Interviewer: A proline sits amid the mostly helical site on our target, a putative LAGLIDADG homing endonuclease from Trebouxiophyceae. The target sequence is: MLELEQKDLLIGCILGDCNVQQNGINYRVAFDHSISQLEYVKWKHLVLQPYTTPIVEYSVYDKRNHKNYKKVRFKTLTKPFFNDYYQIFYTNKVKTIPQNIHEYLKSELALAVWYLDDGALRTDCRGLRLHTNSFSFQEVHLLKNVLKKNFEIDCQIHKQGKGFNIYIGTFNKQSEKFCDIIRPVVASKIPSMLYKFLKPCND

The binder is a nanobody, numbered sequentially along its chain, and starts as: QVQLQESGGGLVQAGGSLRLSCAASGSVSGLNYMTWYRQAPGKQREWVATMAENGLTFYASSVEGRFTLSRDNAKNTVYLQMNSLKPEDTAVYYCNLWQGLERYWGQGTQVTVSS

In silico complex, binder last:
């Protein structure tokens, strides 16, 4: 049975970079990151004990850049209690946002992990972005609503190409407020990821 | 097997200053992430500040501009300079060291700010 911290981690990861995969009649969760985030992967692996397989390093050749990139991955064991996460977050093998997302995304840990996976401070120092461009507009709107309902964060949806991203701006200090919620969690649980709060611009 | 020793706590008037020290000893491989927390009576422990391995510092909004981290790598020691102290800064201050995913805690040092 999963502990609360494991559930909160999974919610953040599913909104971010992890994938819930069928294996036989049950499901497992796959995690995959750049080697530069090895400590972050090790932390996810530790939190999900005892339901994990070993971490594996591997290389990927990028034909466009003619370069090899080192990556790290692991998968959970295949267990019935992962089936619920597939049922909640997937429709026809595609990751989706459920209508009742506010019942799942409510912890500061889940919010922090979502940011660590898919967030970035803007290069123009005007706030931050959550990369949600794989979701439909209706789904991104649900995510906007849960940020307001559960965390009191106002944000906007920006069209980018054919997708939509969440923008949390500096107006009424919303980006500062967002970072104040999650930065202490990152500092206390996985400080190697604190670099995600460094401004990428000169003040 | 790392031991942390806090020092520098005490009683100070509002507006005053204190400097806390956190010295690491034992099997120290470096000061990877040194963090200060504080806990007032009846309250949850709260994050105060972190110094990353590369010397970058991060602060809680409640202390930014008033508290400053510094370090002495030769002594494996991190310092918290606390200026413009307020009664609400009264707490037991704990240091914490991260080495990889292992965490070590000090026993804490009391800071009391009188009005």
């Amino acid at each position: 049975m999963l502990e609360l911290e494991q559930k909160d981690l999974l919610i953040g990861c599913i909104l971010g970079d992890c994938n819930v995969q069928q294996n036989g009649i049950n499901y497992r969760v796959a995690f995959d990151h750049s080697i530069s985030q090895l400590e972050y992967v090790k932390w996810k692996h530790l939190v999900l004990q005892p339901y994990t397989t070993p971490i594996v390093e591997y290389s990927v050749y990028d034909k466009r850049n003619h370069k090899n990139y080192k990556k790290v991955r692991f998968k959970t064991l295949t267990k019935p209690f992962f089936n619920d996460y597939y049922q909640i977050f997937y429709t026809n093998k595609v990751k989706t946002i459920p209508q009742n997302i506010h019942e799942y995304l409510k912890s500061e840990l889940a919010l922090a992990v979502w940011y660590l996976d898919d967030g970035a401070l803007r290069t123009d120092c005007r706030g931050l972005r959550l990369h949600t461009n794989s979701f439909s507009f209706q789904e991104v709107h649900l995510l906007k609503n849960v940020l307001k309902k559960n965390f009191e964060i106002d944000c906007q949806i920006h069209k980018q190409g054919k997708g939509f991203n969440i923008y949390i701006g500096t107006f009424n200090k919303q980006s500062e407020k967002f970072c104040d919620i999650i930065r202490p969690v990152v500092a206390s649980k996985i400080p190697s990821m604190l670099y995600k709060f460094l401004k990428p611009c000169n003040d | 097997q790392v031991q942390l020793q806090e020092s520098g706590g005490g009683l100070v008037q509002a507006g005053g200053s204190l400097r806390l020290s956190c010295a690491a000893s034992g099997s120290v491989s470096g000061l990877n992430y040194m963090t200060w927390y504080r806990q007032a009576p009846g309250k949850q422990r709260e994050w105060v500040a972190t110094m990353a391995e590369n010397g970058l510092t991060f602060y809680a909004s409640s202390v930014e501009g008033r508290f400053t981290l510094s370090r002495d790598n030769a002594k494996n020691t991190v310092y918290l300079q606390m200026n413009s102290l307020k009664p609400e800064d009264t707490a037991v201050y704990y240091c914490n060291l991260w080495q990889g995913l292992e965490r070590y805690w000090g026993q804490g040092t009391q800071v009391t700010v009188s009005s």

How do the two meet?

Designer: All structures and binding effects here are computed predictions, not measurements. That proline, target Pro191, lies against the binder's Tyr33 in CDR1 and Trp98 in CDR3. CDR2 covers target Leu194 and Leu198, and the framework adds contacts. Each candidate is made from the best design so far, the template, and compared with it.

Interviewer: What does Tyr59→Asp/Arg103→Asp do?

Designer: It is far inferior by the score, with no reliable pose. In the template, CDR2's Tyr59 only grazes target Arg183, while CDR3's Arg103 hydrogen-bonds to the backbone of target Ser188. The two mutations' effects cannot be separated.

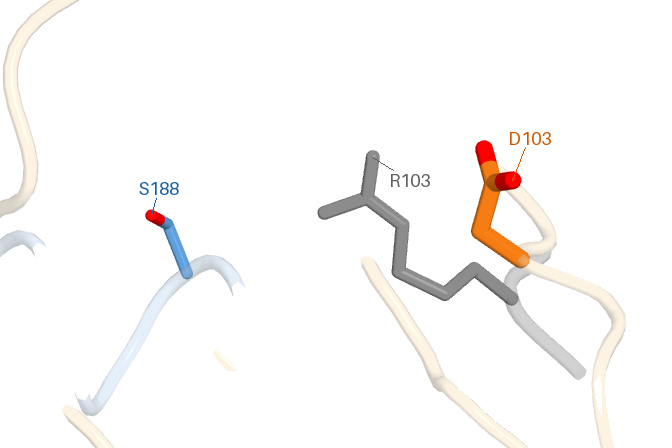
Arg103→Asp is overlaid on the template's pose, with the old side chain gray, the new one orange and target Ser188 blue. Each close-up shows one of several predicted models, with close polar atoms joined by dashes; the text follows the consensus of the predictions, so the two can differ.

Interviewer: And Arg103→Thr alone?

Designer: Also far inferior, and the binder cannot be placed with confidence. Threonine may be too short to reach the target backbone as arginine does.

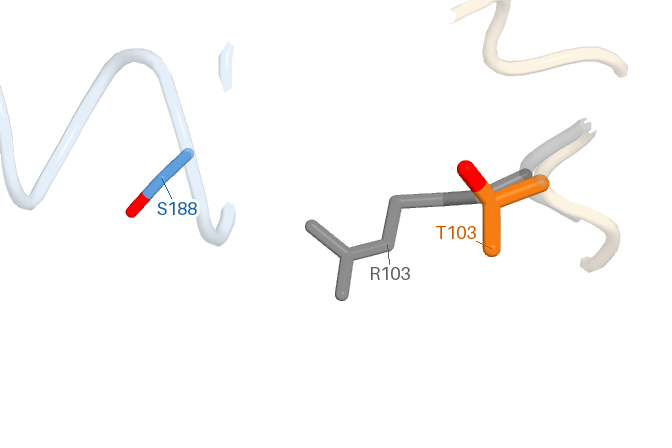
Arg103→Thr is overlaid on the template's pose beside target Ser188.

Interviewer: How does Tyr33→Ile fare?

Designer: By the score, it is greatly inferior. Tyrosine rests against target Pro191 and Ser192, whereas isoleucine yields no dependable pose. Aromatic rings stack well on proline, which a branched side chain probably cannot imitate.

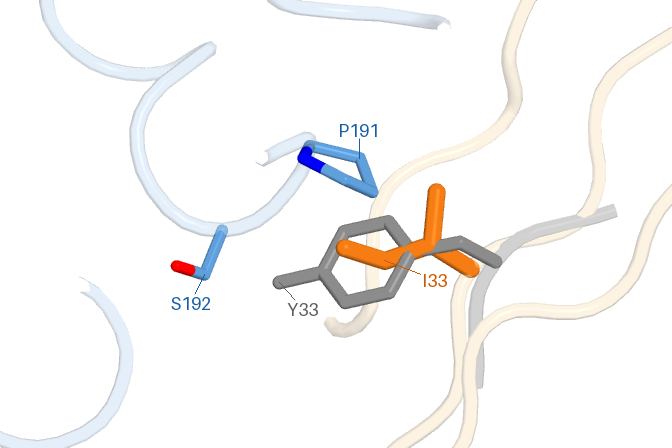
Tyr33→Ile appears with target Pro191 and Ser192.

Interviewer: What about Tyr33→Gln/Arg103→Ser?

Designer: That candidate is far inferior, and its placement is uncertain. It removes both the ring on target Pro191 and the arginine bonded to target Ser188, so either loss could contribute.

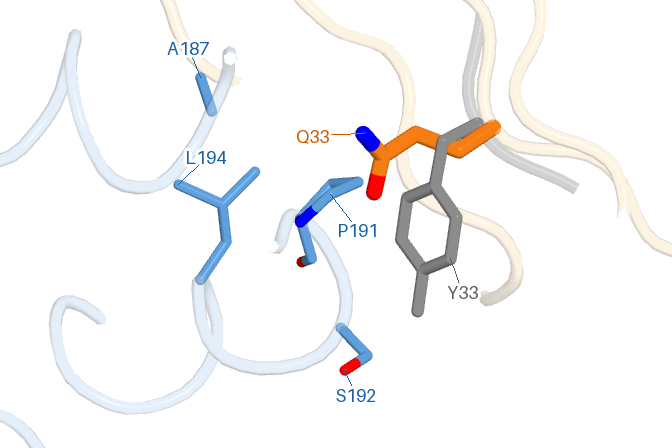
Tyr33→Gln is overlaid on the template's pose near target Ala187, Pro191, Ser192 and Leu194.

Interviewer: And Arg103→Glu?

Designer: It too is far inferior, without a trustworthy pose. Glutamate is longer than threonine but cannot donate a hydrogen bond to a backbone carbonyl, which suggests that length alone is insufficient.

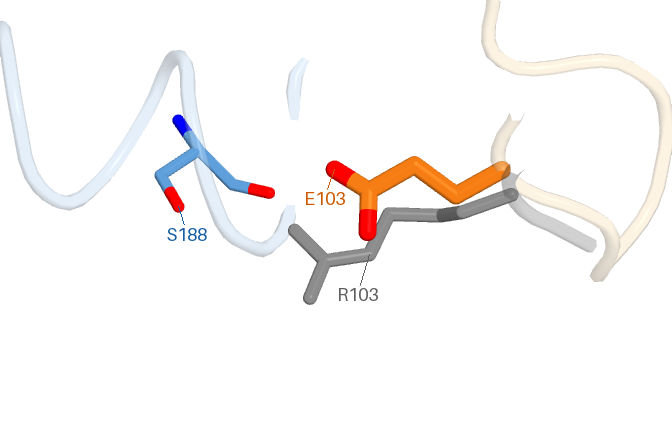
Arg103→Glu is shown beside target Ser188.

Interviewer: What comes of Phe58→Met/Arg103→Ser?

Designer: It is inferior by the score. In CDR2, methionine keeps phenylalanine's contacts with target Leu194 and Leu198 and adds target Phe197, but the binder's Ser103 makes no lasting contact. The missing backbone bond may outweigh the added packing, though neither mutation is isolated.

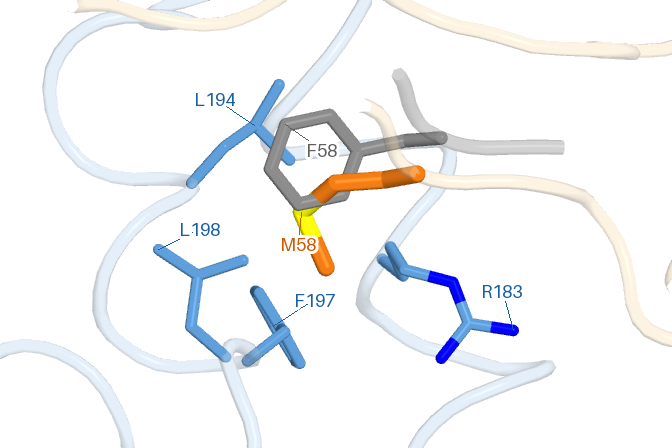
Phe58→Met appears with target Arg183, Leu194, Phe197 and Leu198.

Interviewer: How about Tyr33→Asn/Leu101→Val?

Designer: The pair is inferior by a wide margin, with no credible pose. The template's Leu101, in CDR3, leans on target Lys42 and Trp43. Valine has less reach, but losing the binder's Tyr33 ring could account for the result by itself.

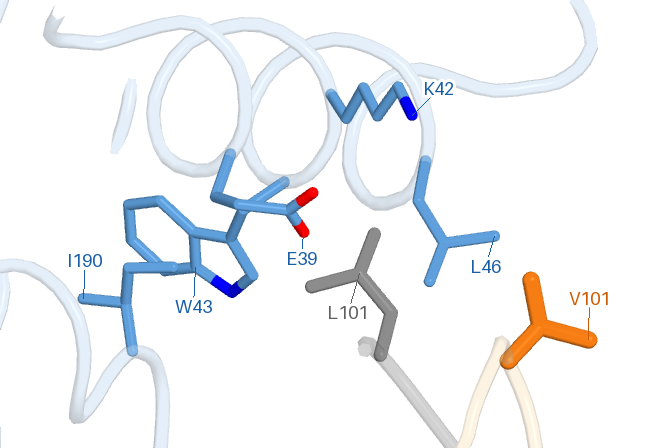
Leu101→Val is overlaid on the template's pose near target Glu39, Lys42 and Trp43.

Interviewer: What does Trp98→Tyr do?

Designer: It is superior by the score and becomes the template. Tyrosine stays on target Pro191 but gives up target Lys189. Meanwhile, binder Leu101 reaches target Glu39, and binder Arg103 settles against target Ser188 and adds a hydrogen bond to the backbone of target Ala187. The smaller ring may let CDR3 sit closer.

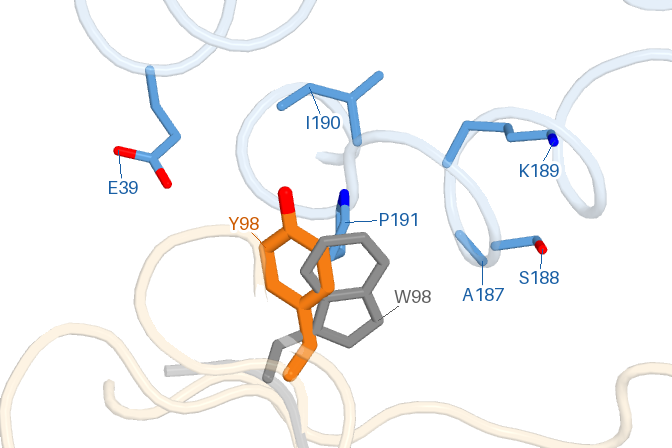
Trp98→Tyr is shown with target Glu39 and Ala187 through Pro191.

Interviewer: And Tyr59→Glu?

Designer: The score is essentially unchanged, so the template keeps tyrosine. A glancing contact with target Arg183 becomes a hydrogen bond from the binder's backbone, and binder Tyr98 gains one to target Glu39. These extra bonds bring no evident benefit.

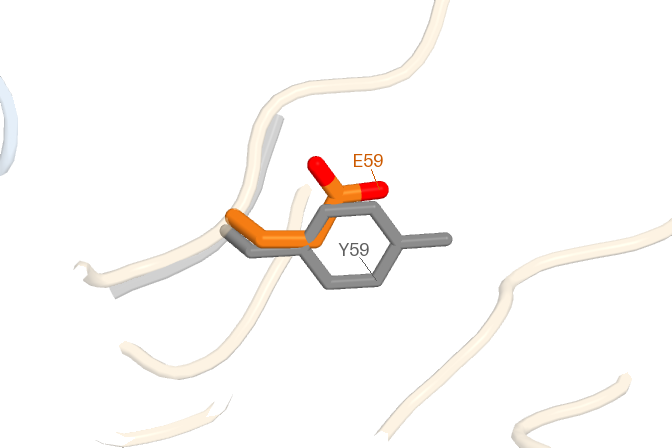
Tyr59→Glu is shown with no target residue close enough to draw.

Interviewer: How does Tyr33→Glu fare?

Designer: It comes out far inferior, and no reliable pose emerges. A charged, flexible side chain presumably makes a poor substitute for a flat ring against target Pro191 and Ser192.

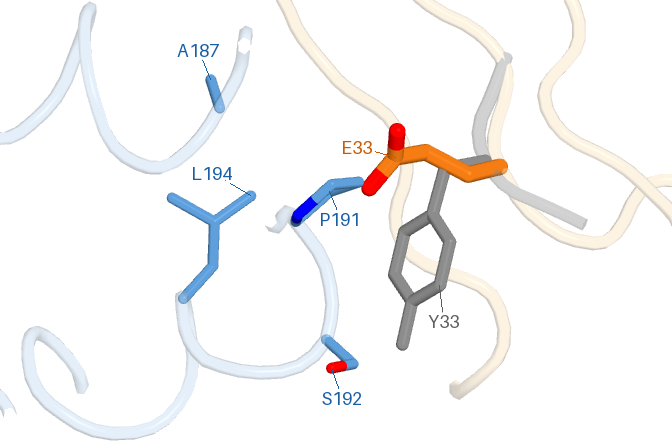
Tyr33→Glu is overlaid on the template's pose near target Ala187, Pro191, Ser192 and Leu194.

Interviewer: What about Phe58→Asp?

Designer: By the score it is far inferior, with the pose left in doubt. Phenylalanine covers target Leu194 and Leu198, and burying a short, charged group on that oily patch is probably costly.

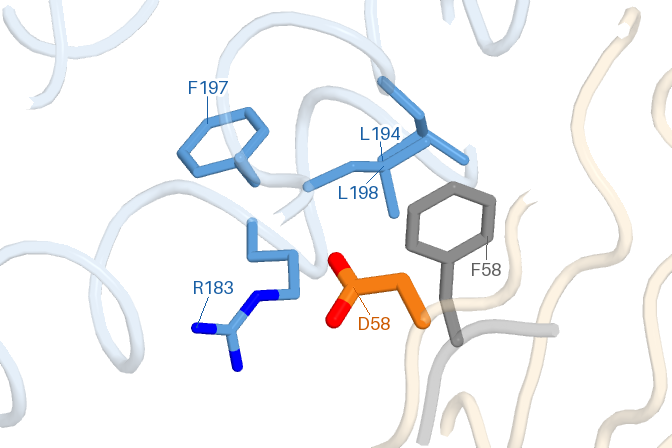
Phe58→Asp appears with target Arg183, Leu194, Phe197 and Leu198.

Interviewer: What comes of Gln99→Glu/Arg103→His?

Designer: This candidate is superior, and both mutations carry forward. Histidine, a hydrogen-bond donor like arginine, keeps the bond to target Ser188's backbone, though the packing there and the bond to target Ala187 go. CDR3 position 99 has no persistent target contact before or after. Elsewhere, binder Tyr59's backbone bonds to target Arg183, and binder Tyr98 touches and hydrogen-bonds to target Glu39 as binder Leu101 leaves it. Neither mutation can take sole credit.

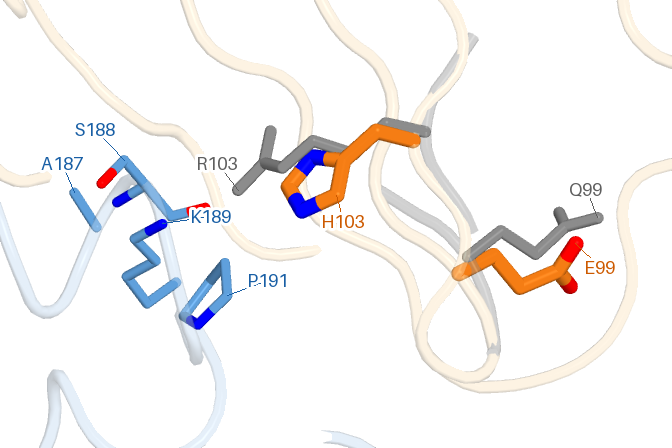
Gln99→Glu/Arg103→His is shown with target Ala187, Ser188, Lys189 and Pro191.

Interviewer: And Tyr33→Ser?

Designer: Far inferior by the score. Serine still touches target Pro191 but loses target Ser192, and binder Tyr98 no longer rests against target Glu39. As with the other replacements here, the missing ring is the likely cause.

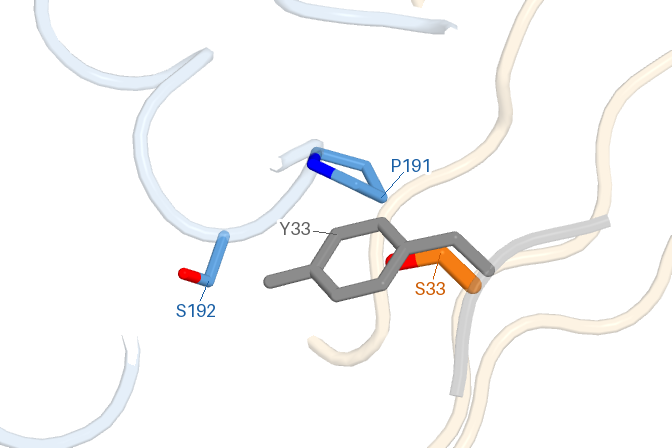
Tyr33→Ser appears with target Pro191 and Ser192.

Interviewer: How about Val28→Ile/Phe58→Trp?

Designer: The pair is superior by the score and becomes the template. Tryptophan still covers target Leu194 and Leu198, and its ring NH adds a hydrogen bond to that Leu194's backbone. In CDR1, neither valine nor isoleucine at 28 holds a target contact. Tryptophan is thus the likelier contributor, but no candidate isolates it.

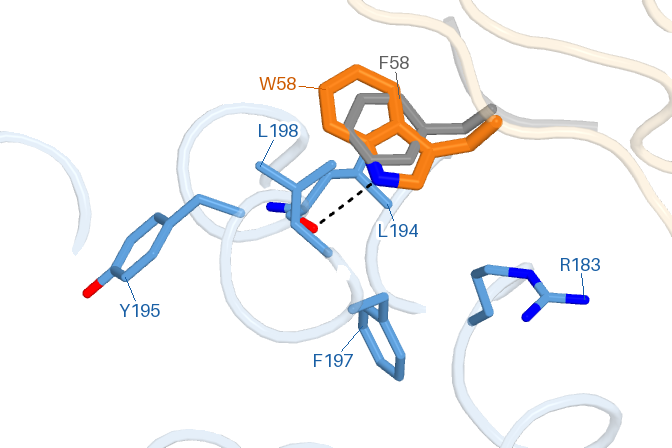
Phe58→Trp is shown with target Arg183, Leu194, Tyr195, Phe197 and Leu198.

Interviewer: What does Tyr98→Leu do?

Designer: It is greatly inferior. Leucine keeps target Pro191 but loses both the packing and the hydrogen bond with target Glu39. Binder Leu56 also leaves target Leu198, and binder His103 loses its bond to target Ser188, suggesting that the aromatic ring helps seat the wider interface.

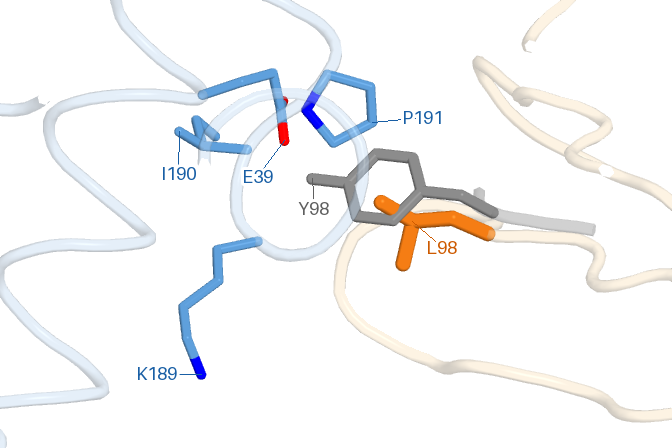
Tyr98→Leu appears with target Glu39, Lys189, Ile190 and Pro191.

Interviewer: And Leu56→Phe?

Designer: It is about level by the score, so leucine stays. Either CDR2 side chain lies against target Leu198, and although binder Trp58 gains contact with target Arg183, the extra bulk seems to add little.

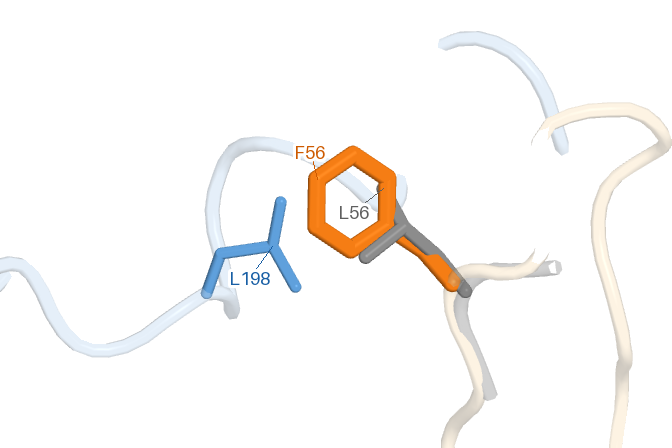
Leu56→Phe is shown beside target Leu198.

Interviewer: Which design is best overall?

Designer: The one carrying Val28→Ile/Phe58→Trp/Trp98→Tyr/Gln99→Glu/Arg103→His. It is far superior to the start by the score, and its interface is confidently predicted. Its sequence is: QVQLQESGGGLVQAGGSLRLSCAASGSISGLNYMTWYRQAPGKQREWVATMAENGLTWYASSVEGRFTLSRDNAKNTVYLQMNSLKPEDTAVYYCNLYEGLEHYWGQGTQVTVSS

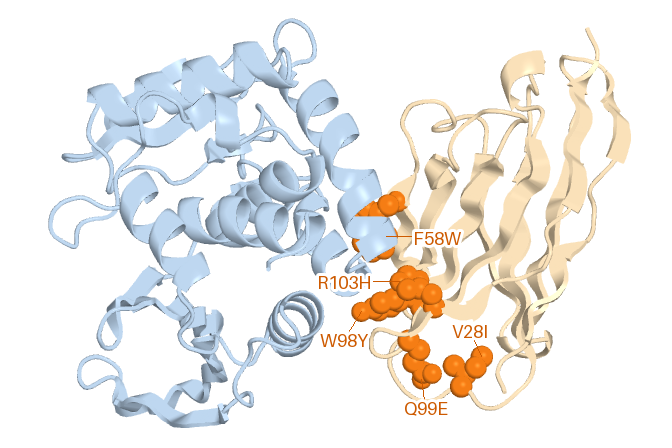
The whole final complex has the target in pale blue and the binder in pale orange, with side chains that differ from the start as orange spheres.

Interviewer: So what does this target want from a binder?

Designer: The predictions favor aromatic rings around target Pro191: tyrosine at binder position 33, and tyrosine at 98, where it also bonds to target Glu39. At binder position 103 they favor a donor that reaches target Ser188's backbone, such as histidine or arginine. Target Leu194 and Leu198 suit a large aromatic at binder position 58, tryptophan in the best design, with leucine or phenylalanine at 56.

Other binder contacts are retained rather than tested alone: Leu101 on target Glu39, Lys42 and Trp43, Thr50 on target Leu194, and framework Tyr37, Trp47 and Ser61 along the target's Asp180 to Ser188 stretch. In the binder, the predictions argue against losing the ring at 33 or 98, placing aspartate at 58, or using short or acidic side chains at 103.